Side-chain replacements in a minibinder for a WIYLD domain

The target, a WIYLD domain-containing protein from Andropogoneae: MPARRPRKGNRRIDAAIDHFGAMGYAARDIRAVVADLLKVYGGPGPDVWRVLEEGSYELVQNRIFEIEEEEKQKQDQQLLLEYHQQQDGQQVEDEPPQVG

The starting minibinder: NILYKLTPEQQRRILQRATRALKKIERLKKKHKKGSAIDKQLSSFQSTLEEIYDSVDAGEKVNAKEIRKFLNEVNKQLFKISKQ

In silico complex, binder last:
Amino acid sequence: MPARRPRKGNRRIDAAIDHFGAMGYAARDIRAVVADLLKVYGGPGPDVWRVLEEGSYELVQNRIFEIEEEEKQKQDQQLLLEYHQQQDGQQVEDEPPQVG
Amino acid sequence: NILYKLTPEQQRRILQRATRALKKIERLKKKHKKGSAIDKQLSSFQSTLEEIYDSVDAGEKVNAKEIRKFLNEVNKQLFKISKQ
């Protein structure tokens, strides 16, 4: 069981963690995304938190999707690179006889 | 930096983001005098978002990175405008 409540100013982060935790996201990842967004919007405050909470955490969800897309693109580039290296190795002995 | 055709999931997410931004712009325009500097800024965002929406909805090749950067910038500016 988590602690009954944070001591100061942490209840809003706990709500975000609970919301995304139900979707399978780790608390550490949600803390990082929220911290990044708070920085982008000028630091913590009730007006910034209200924006982050709007639409069932729409901005937070969008940032999560953006990170996931970036990771997928990196994985796709790495897979393409590995495929290229594999093809180069398979083409070493492809020279036909010169006289036939 | 290059143009390519979006996956269906990328398309859906961008169209949703553009639509939500357009709705926020509509609400903010009601709170600001027509022709004011803020109203003109909101109209400029609206025009670009409509172009993005139309291109993406039509399945045209687009630069997804630049679209996401613009959408993020719009969100930041709409927040600043909402604070007055």

The site is mostly helical. The binder's first helix faces target Glu58, Asn62, Phe65 and Glu69, while its third runs from target Glu69 and Glu66 past Leu59 to a patch around Tyr41 and Val51. All structures and outcomes here come from a structural model and remain unverified by experiment. Each candidate is compared with the parent sequence, the best design up to that point, and every replacement is in the binder.

What happens when Gln10Arg, Arg13Leu, Arg27Phe and Phe79Leu are combined?

Prediction: The candidate ranks far lower, with no reliable placement on the target. Leu13 cannot form arginine's salt bridge to target Glu69, and Leu79 is smaller than the ring that lay against target Tyr41, Asp47, Val48 and Val51. Either loss could contribute.

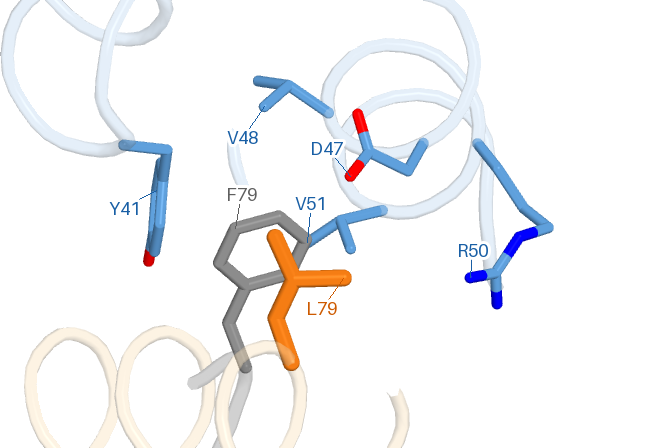
Phe79Leu near target Tyr41, Asp47, Val48, Arg50 and Val51, with the old side chain gray, the new one orange and target residues blue. Each close-up shows one of several predicted models, with close polar atoms joined by dashes; the text counts only contacts that most of the models share.

What does Lys76Phe do by itself?

Prediction: It is expected to reduce affinity sharply, and the binder finds no dependable pose. Lys76, in the third helix, only grazes target Val40 and Tyr41. That surface is hydrophobic, but a rigid ring may be too bulky for the space.

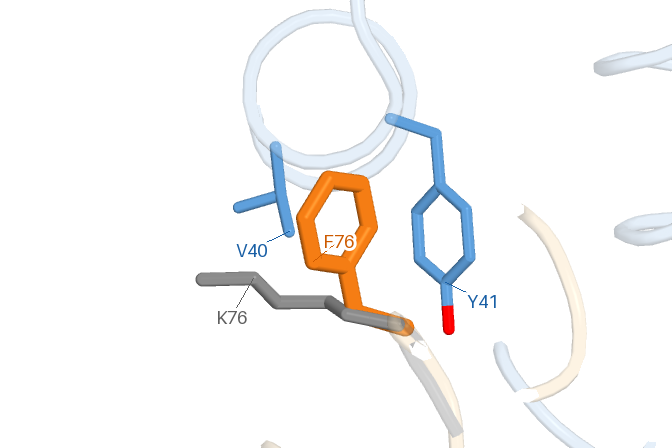
Lys76Phe overlaid on the parent pose, beside target Val40 and Tyr41.

And if Lys76Phe comes with Arg13Phe, Arg20Tyr and Asn75Val?

Prediction: This also ranks much lower, its placement uncertain. Besides carrying Phe76, it gives up the positive charges that paired binder Arg13 with target Glu69 and Arg20 with target Glu58.

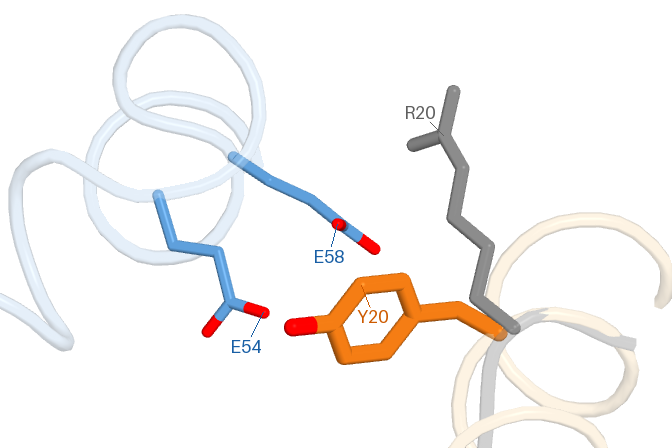
Arg20Tyr overlaid on the parent pose, near target Glu54 and Glu58.

How does Asn75Phe fare alone?

Prediction: It is predicted to weaken binding greatly, leaving no well-defined complex. Asn75 rests against target Leu59, a plausible partner for phenylalanine, but the larger side chain may not fit in this parent's arrangement.

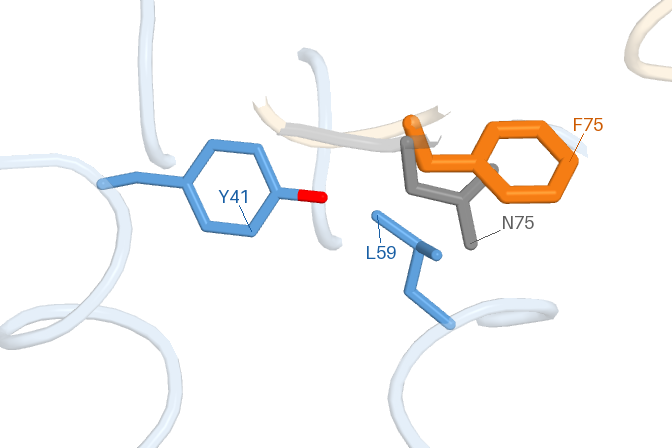
Asn75Phe with target Tyr41 and Leu59.

What follows from Arg13Lys, Asn72Met, Lys76Arg and Lys83Arg?

Prediction: The ranking drops steeply, and no pose is trustworthy. All the charges are preserved, but methionine lacks the amide through which binder Asn72 hydrogen-bonds to target Glu66. That is one possible cause among these changes.

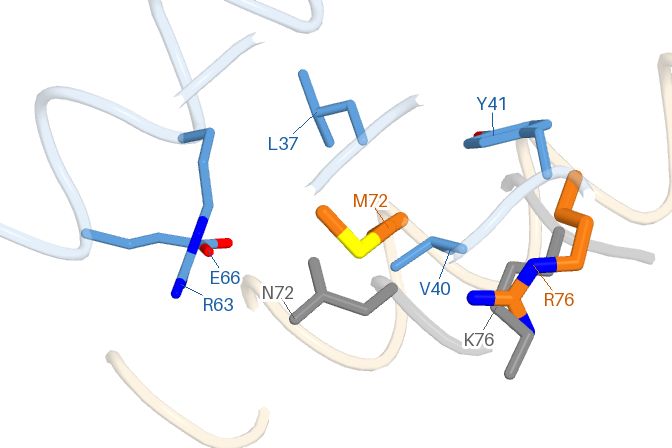
Asn72Met and Lys76Arg near target Val40, Tyr41, Arg63 and Glu66.

What about Arg20Met, Arg27His, Lys76Tyr and Lys83Asn?

Prediction: Together they are predicted to diminish binding severely, with no settled pose. Met20 cannot form the salt bridge to target Glu58, and Tyr76 again brings a ring toward target Val40 and Tyr41.

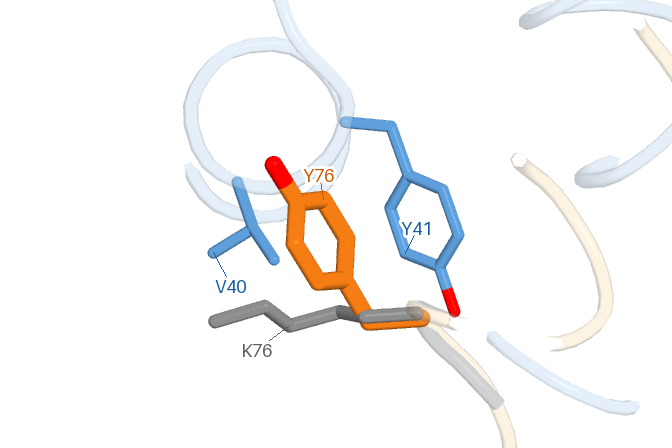
Lys76Tyr overlaid on the parent pose, next to target Val40 and Tyr41.

Where do Arg13Met, Arg20Lys, Lys24Arg and Asn75Thr lead?

Prediction: They rank far below the parent sequence, and the model cannot place the binder with confidence. Met13 has no charge for target Glu69, while Lys20 offers target Glu58 fewer hydrogen-bond donors than arginine. Both may matter.

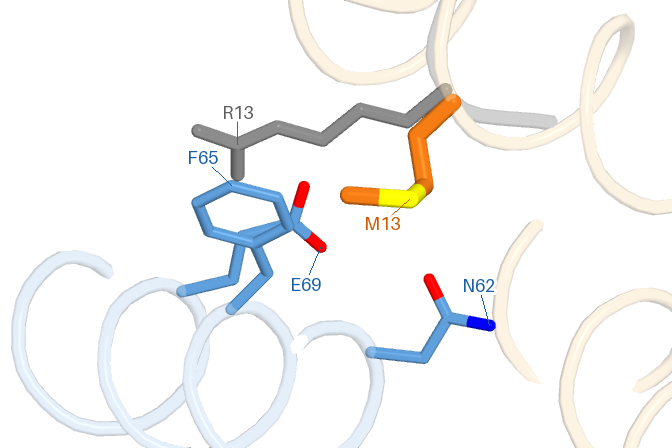
Arg13Met overlaid on the parent pose, near target Asn62, Phe65 and Glu69.

What is the effect of Phe79Ala?

Prediction: It is expected to reduce affinity. Ala79 still touches target Tyr41 and Val51 but no longer reaches Asp47 or Val48, suggesting that the ring earns its place by covering more of this patch.

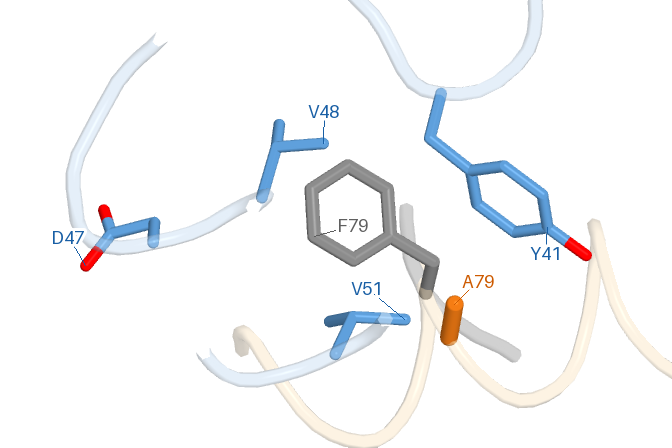
Phe79Ala with target Tyr41, Asp47, Val48 and Val51.

How does the third helix respond to Asn72Gln, Asn75Gln, Lys76Thr and Phe79His?

Prediction: The candidate ranks much lower and lacks a credible pose. Longer amides may sit poorly against target Glu66 and Leu59, and His79 brings polarity to a largely hydrophobic patch.

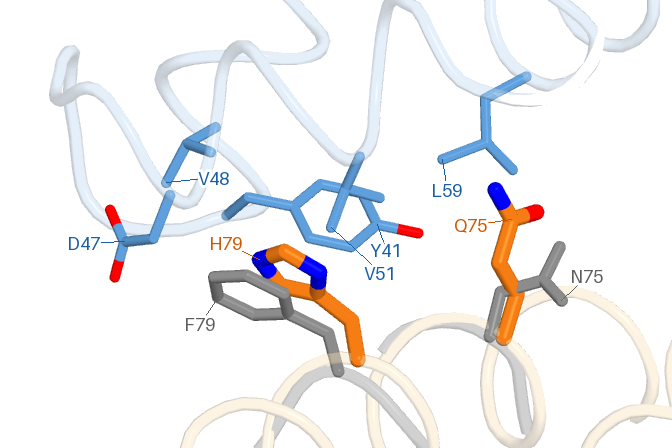
Phe79His and Asn75Gln overlaid on the parent pose, near target Tyr41, Val48, Val51 and Leu59.

What does Arg13Lys do in isolation?

Prediction: It is predicted to weaken binding. Lys13 still lies against target Phe65, but the salt bridge to Glu69 disappears, although binder Gln10 gains a hydrogen bond there. Arginine's reach and broad charged head seem to matter beyond charge alone.

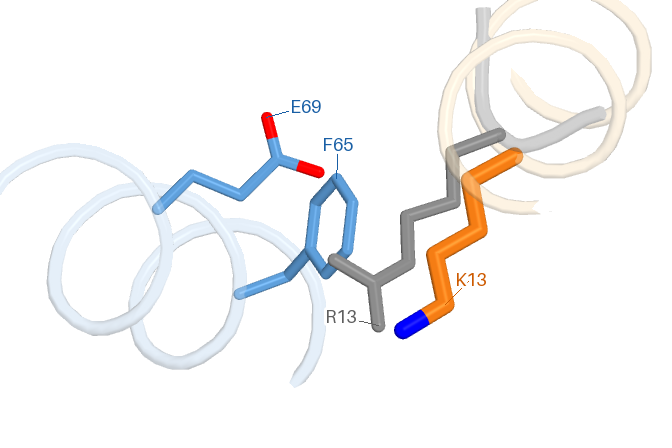
Arg13Lys with target Phe65 and Glu69.

What comes of Lys76Val?

Prediction: It is predicted to boost binding, and this candidate becomes the parent sequence. Where lysine only brushed the target, valine packs against target Tyr41. A compact hydrophobic side chain apparently fits where phenylalanine did not.

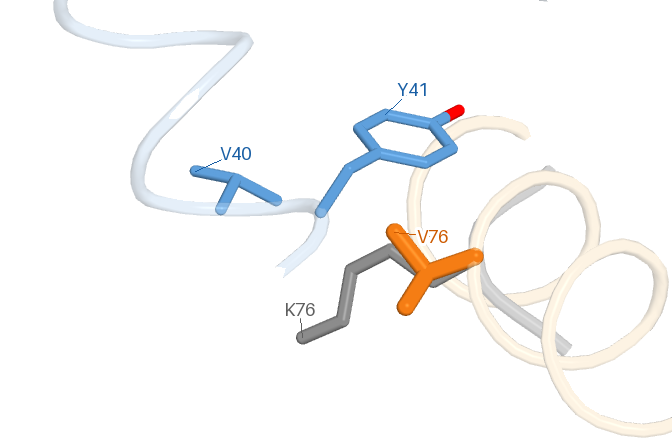
Lys76Val beside target Val40 and Tyr41.

What happens on reversing a charge with Lys83Glu?

Prediction: A large loss of affinity is expected. In the new parent sequence, Lys83 forms a salt bridge with target Asp47, whereas Glu83 pairs with target Arg50. The binder shifts: its Asn72 reaches target Leu59, and its Phe79 leaves target Tyr41, Asp47 and Val48 for Arg50 and Glu54. The new contacts evidently do not compensate.

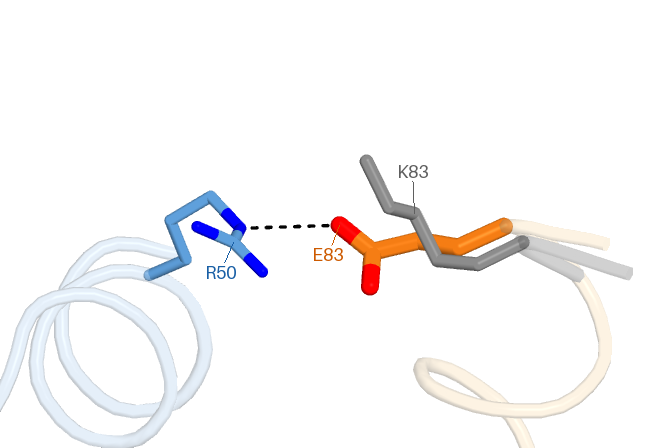
Lys83Glu near target Arg50, with the old binder overlaid on the new pose.

How do Arg13Lys, Arg68Lys, Phe79Tyr and Lys83His perform together?

Prediction: They rank far lower, without a reliable pose. Lys13 was already costly alone. The candidate also alters the binder's salt bridges from Arg68 to target Glu69 and from Lys83 to target Asp47, and adds a hydroxyl to the ring at 79.

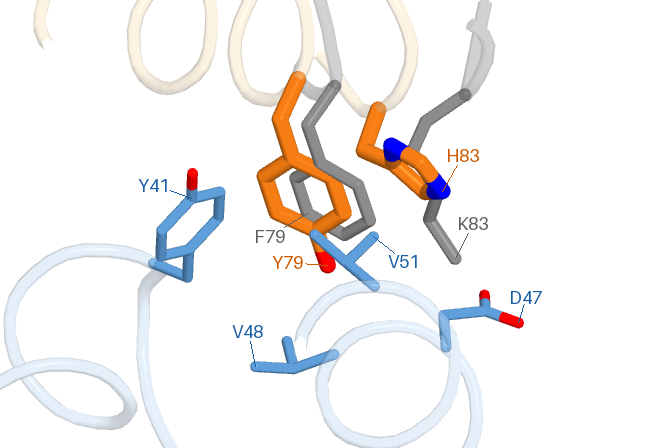
Phe79Tyr and Lys83His near target Tyr41, Asp47, Val48 and Val51.

What results from Ala21Tyr, Arg68Tyr, Glu73Asp and Asn75Phe?

Prediction: The set is expected to enhance affinity, and it is carried forward as the parent sequence. Binder positions 21 and 73 previously made no lasting contact. Now Tyr21 hydrogen-bonds to target Glu58, and Asp73 hydrogen-bonds to target Tyr41, including through the backbone. Tyr68 stays against target Glu66 and trades the salt bridge with Glu69 for a hydrogen bond. Phe75 covers target Glu54 and Glu58 as well as Leu59.

The pose shifts too. Binder Asn72 gains target Leu59, Val76 gains Val51, and Phe79 leaves Tyr41, Asp47 and Val48 for Arg50. Phe75 fared badly alone in the starting design, so its fit probably depends on the surrounding changes, and no single replacement can take the credit.

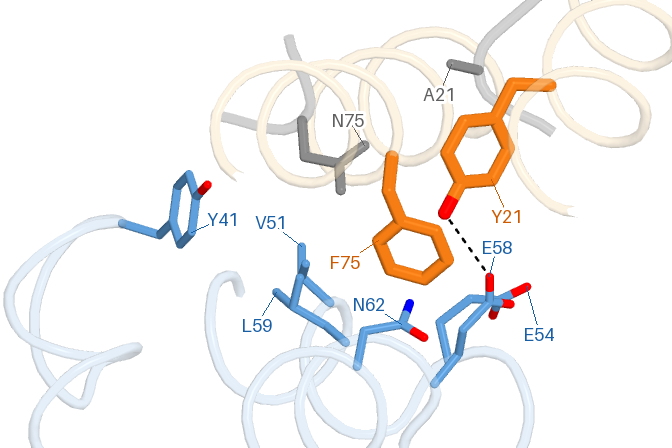
Asn75Phe and Ala21Tyr among target Tyr41, Val51, Glu54, Glu58, Leu59 and Asn62.

What do Arg17Ile, Asn72Ser, Val76Thr and Phe79His do to this parent?

Prediction: They are predicted to diminish binding markedly, and the pose becomes uncertain. Shorter side chains at 17 and 72 may fall short of target Asn62 and Glu66, while Thr76 and His79 make the surface facing target Val51 more polar.

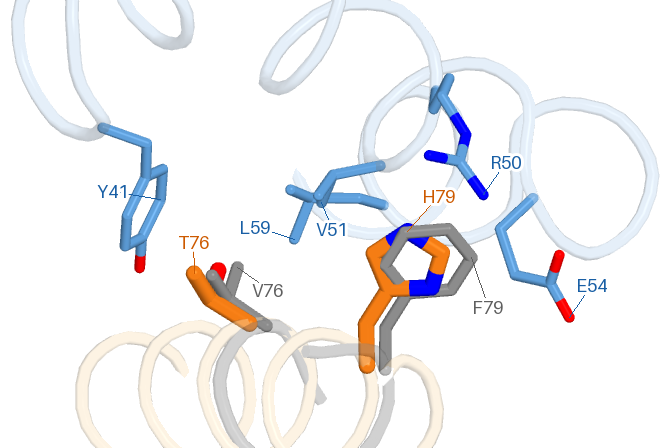
Phe79His and Val76Thr overlaid on the parent pose, near target Tyr41, Arg50, Val51 and Glu54.

And Arg20Leu, Tyr21His, Phe79Leu and Lys83Gln?

Prediction: The candidate ranks much lower, with no convincing placement. Both the salt bridge from binder Arg20 and the hydrogen bond from Tyr21 to target Glu58 are put at risk, and the ring at 79 is gone. Lys83 no longer had a steady partner to lose.

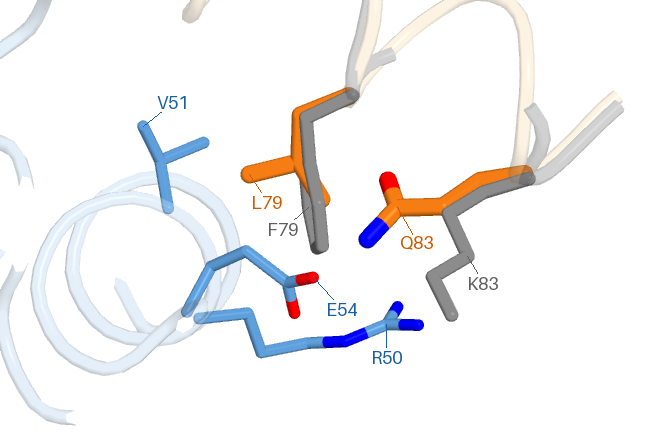
Phe79Leu and Lys83Gln overlaid on the parent pose, near target Arg50, Val51 and Glu54.

What is the outcome of Tyr4Ser, Gln10Asn, Arg13Met and Lys65Met?

Prediction: They are expected to reduce affinity substantially. Met13 keeps contact with target Phe65 and Met65 settles against target Glu70, while Ser4 loses a faint loop contact with target Gln73. The likeliest cost lies at target Glu69, which loses both the salt bridge from binder position 13 and the hydrogen bond from position 10.

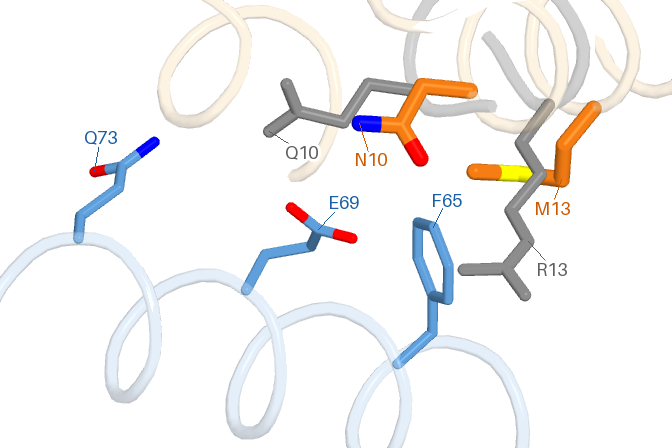
Gln10Asn and Arg13Met with target Phe65, Glu69 and Gln73.

The best design carries Ala21Tyr, Arg68Tyr, Glu73Asp, Asn75Phe and Lys76Val. It ranks far higher than the start, with a confidently modelled interface.

Its sequence: NILYKLTPEQQRRILQRATRYLKKIERLKKKHKKGSAIDKQLSSFQSTLEEIYDSVDAGEKVNAKEIYKFLNDVFVQLFKISKQ

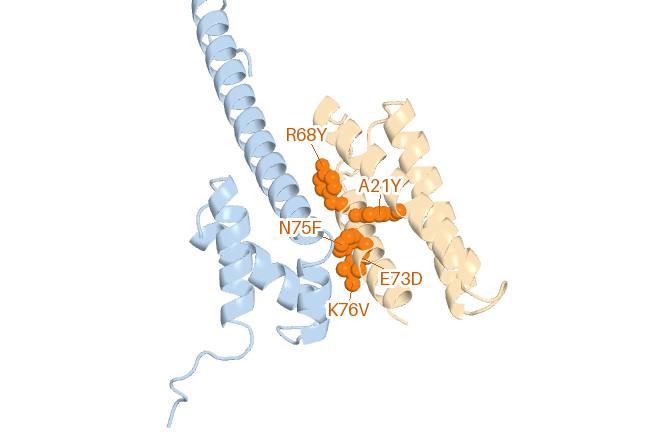
The final complex, with the target pale blue, the binder pale orange and side chains that differ from the start as orange spheres.

For this target, the predictions favor hydrogen-bond donors facing its glutamates: binder Gln10, Arg13 and Tyr68 at Glu69, Arg20 and Tyr21 at Glu58, and Asn72 at Glu66. Binder Arg13 also lies against target Phe65, and Arg17 against Asn62. Farther along, they favor hydrophobic packing of the right size: compact Val76 against target Tyr41 and Val51, and a Phe79 ring over Arg50, Val51 and Glu54. Phe75 over target Leu59 and Asp73 at target Tyr41 are supported only as part of their combination.

The predictions argue against lysine at binder position 13, phenylalanine at 76, alanine at 79, glutamate at 83, and Phe75 introduced alone. Candidates that removed the arginines facing target Glu58 or put histidine or leucine at 79 also ranked far lower, though always alongside other replacements.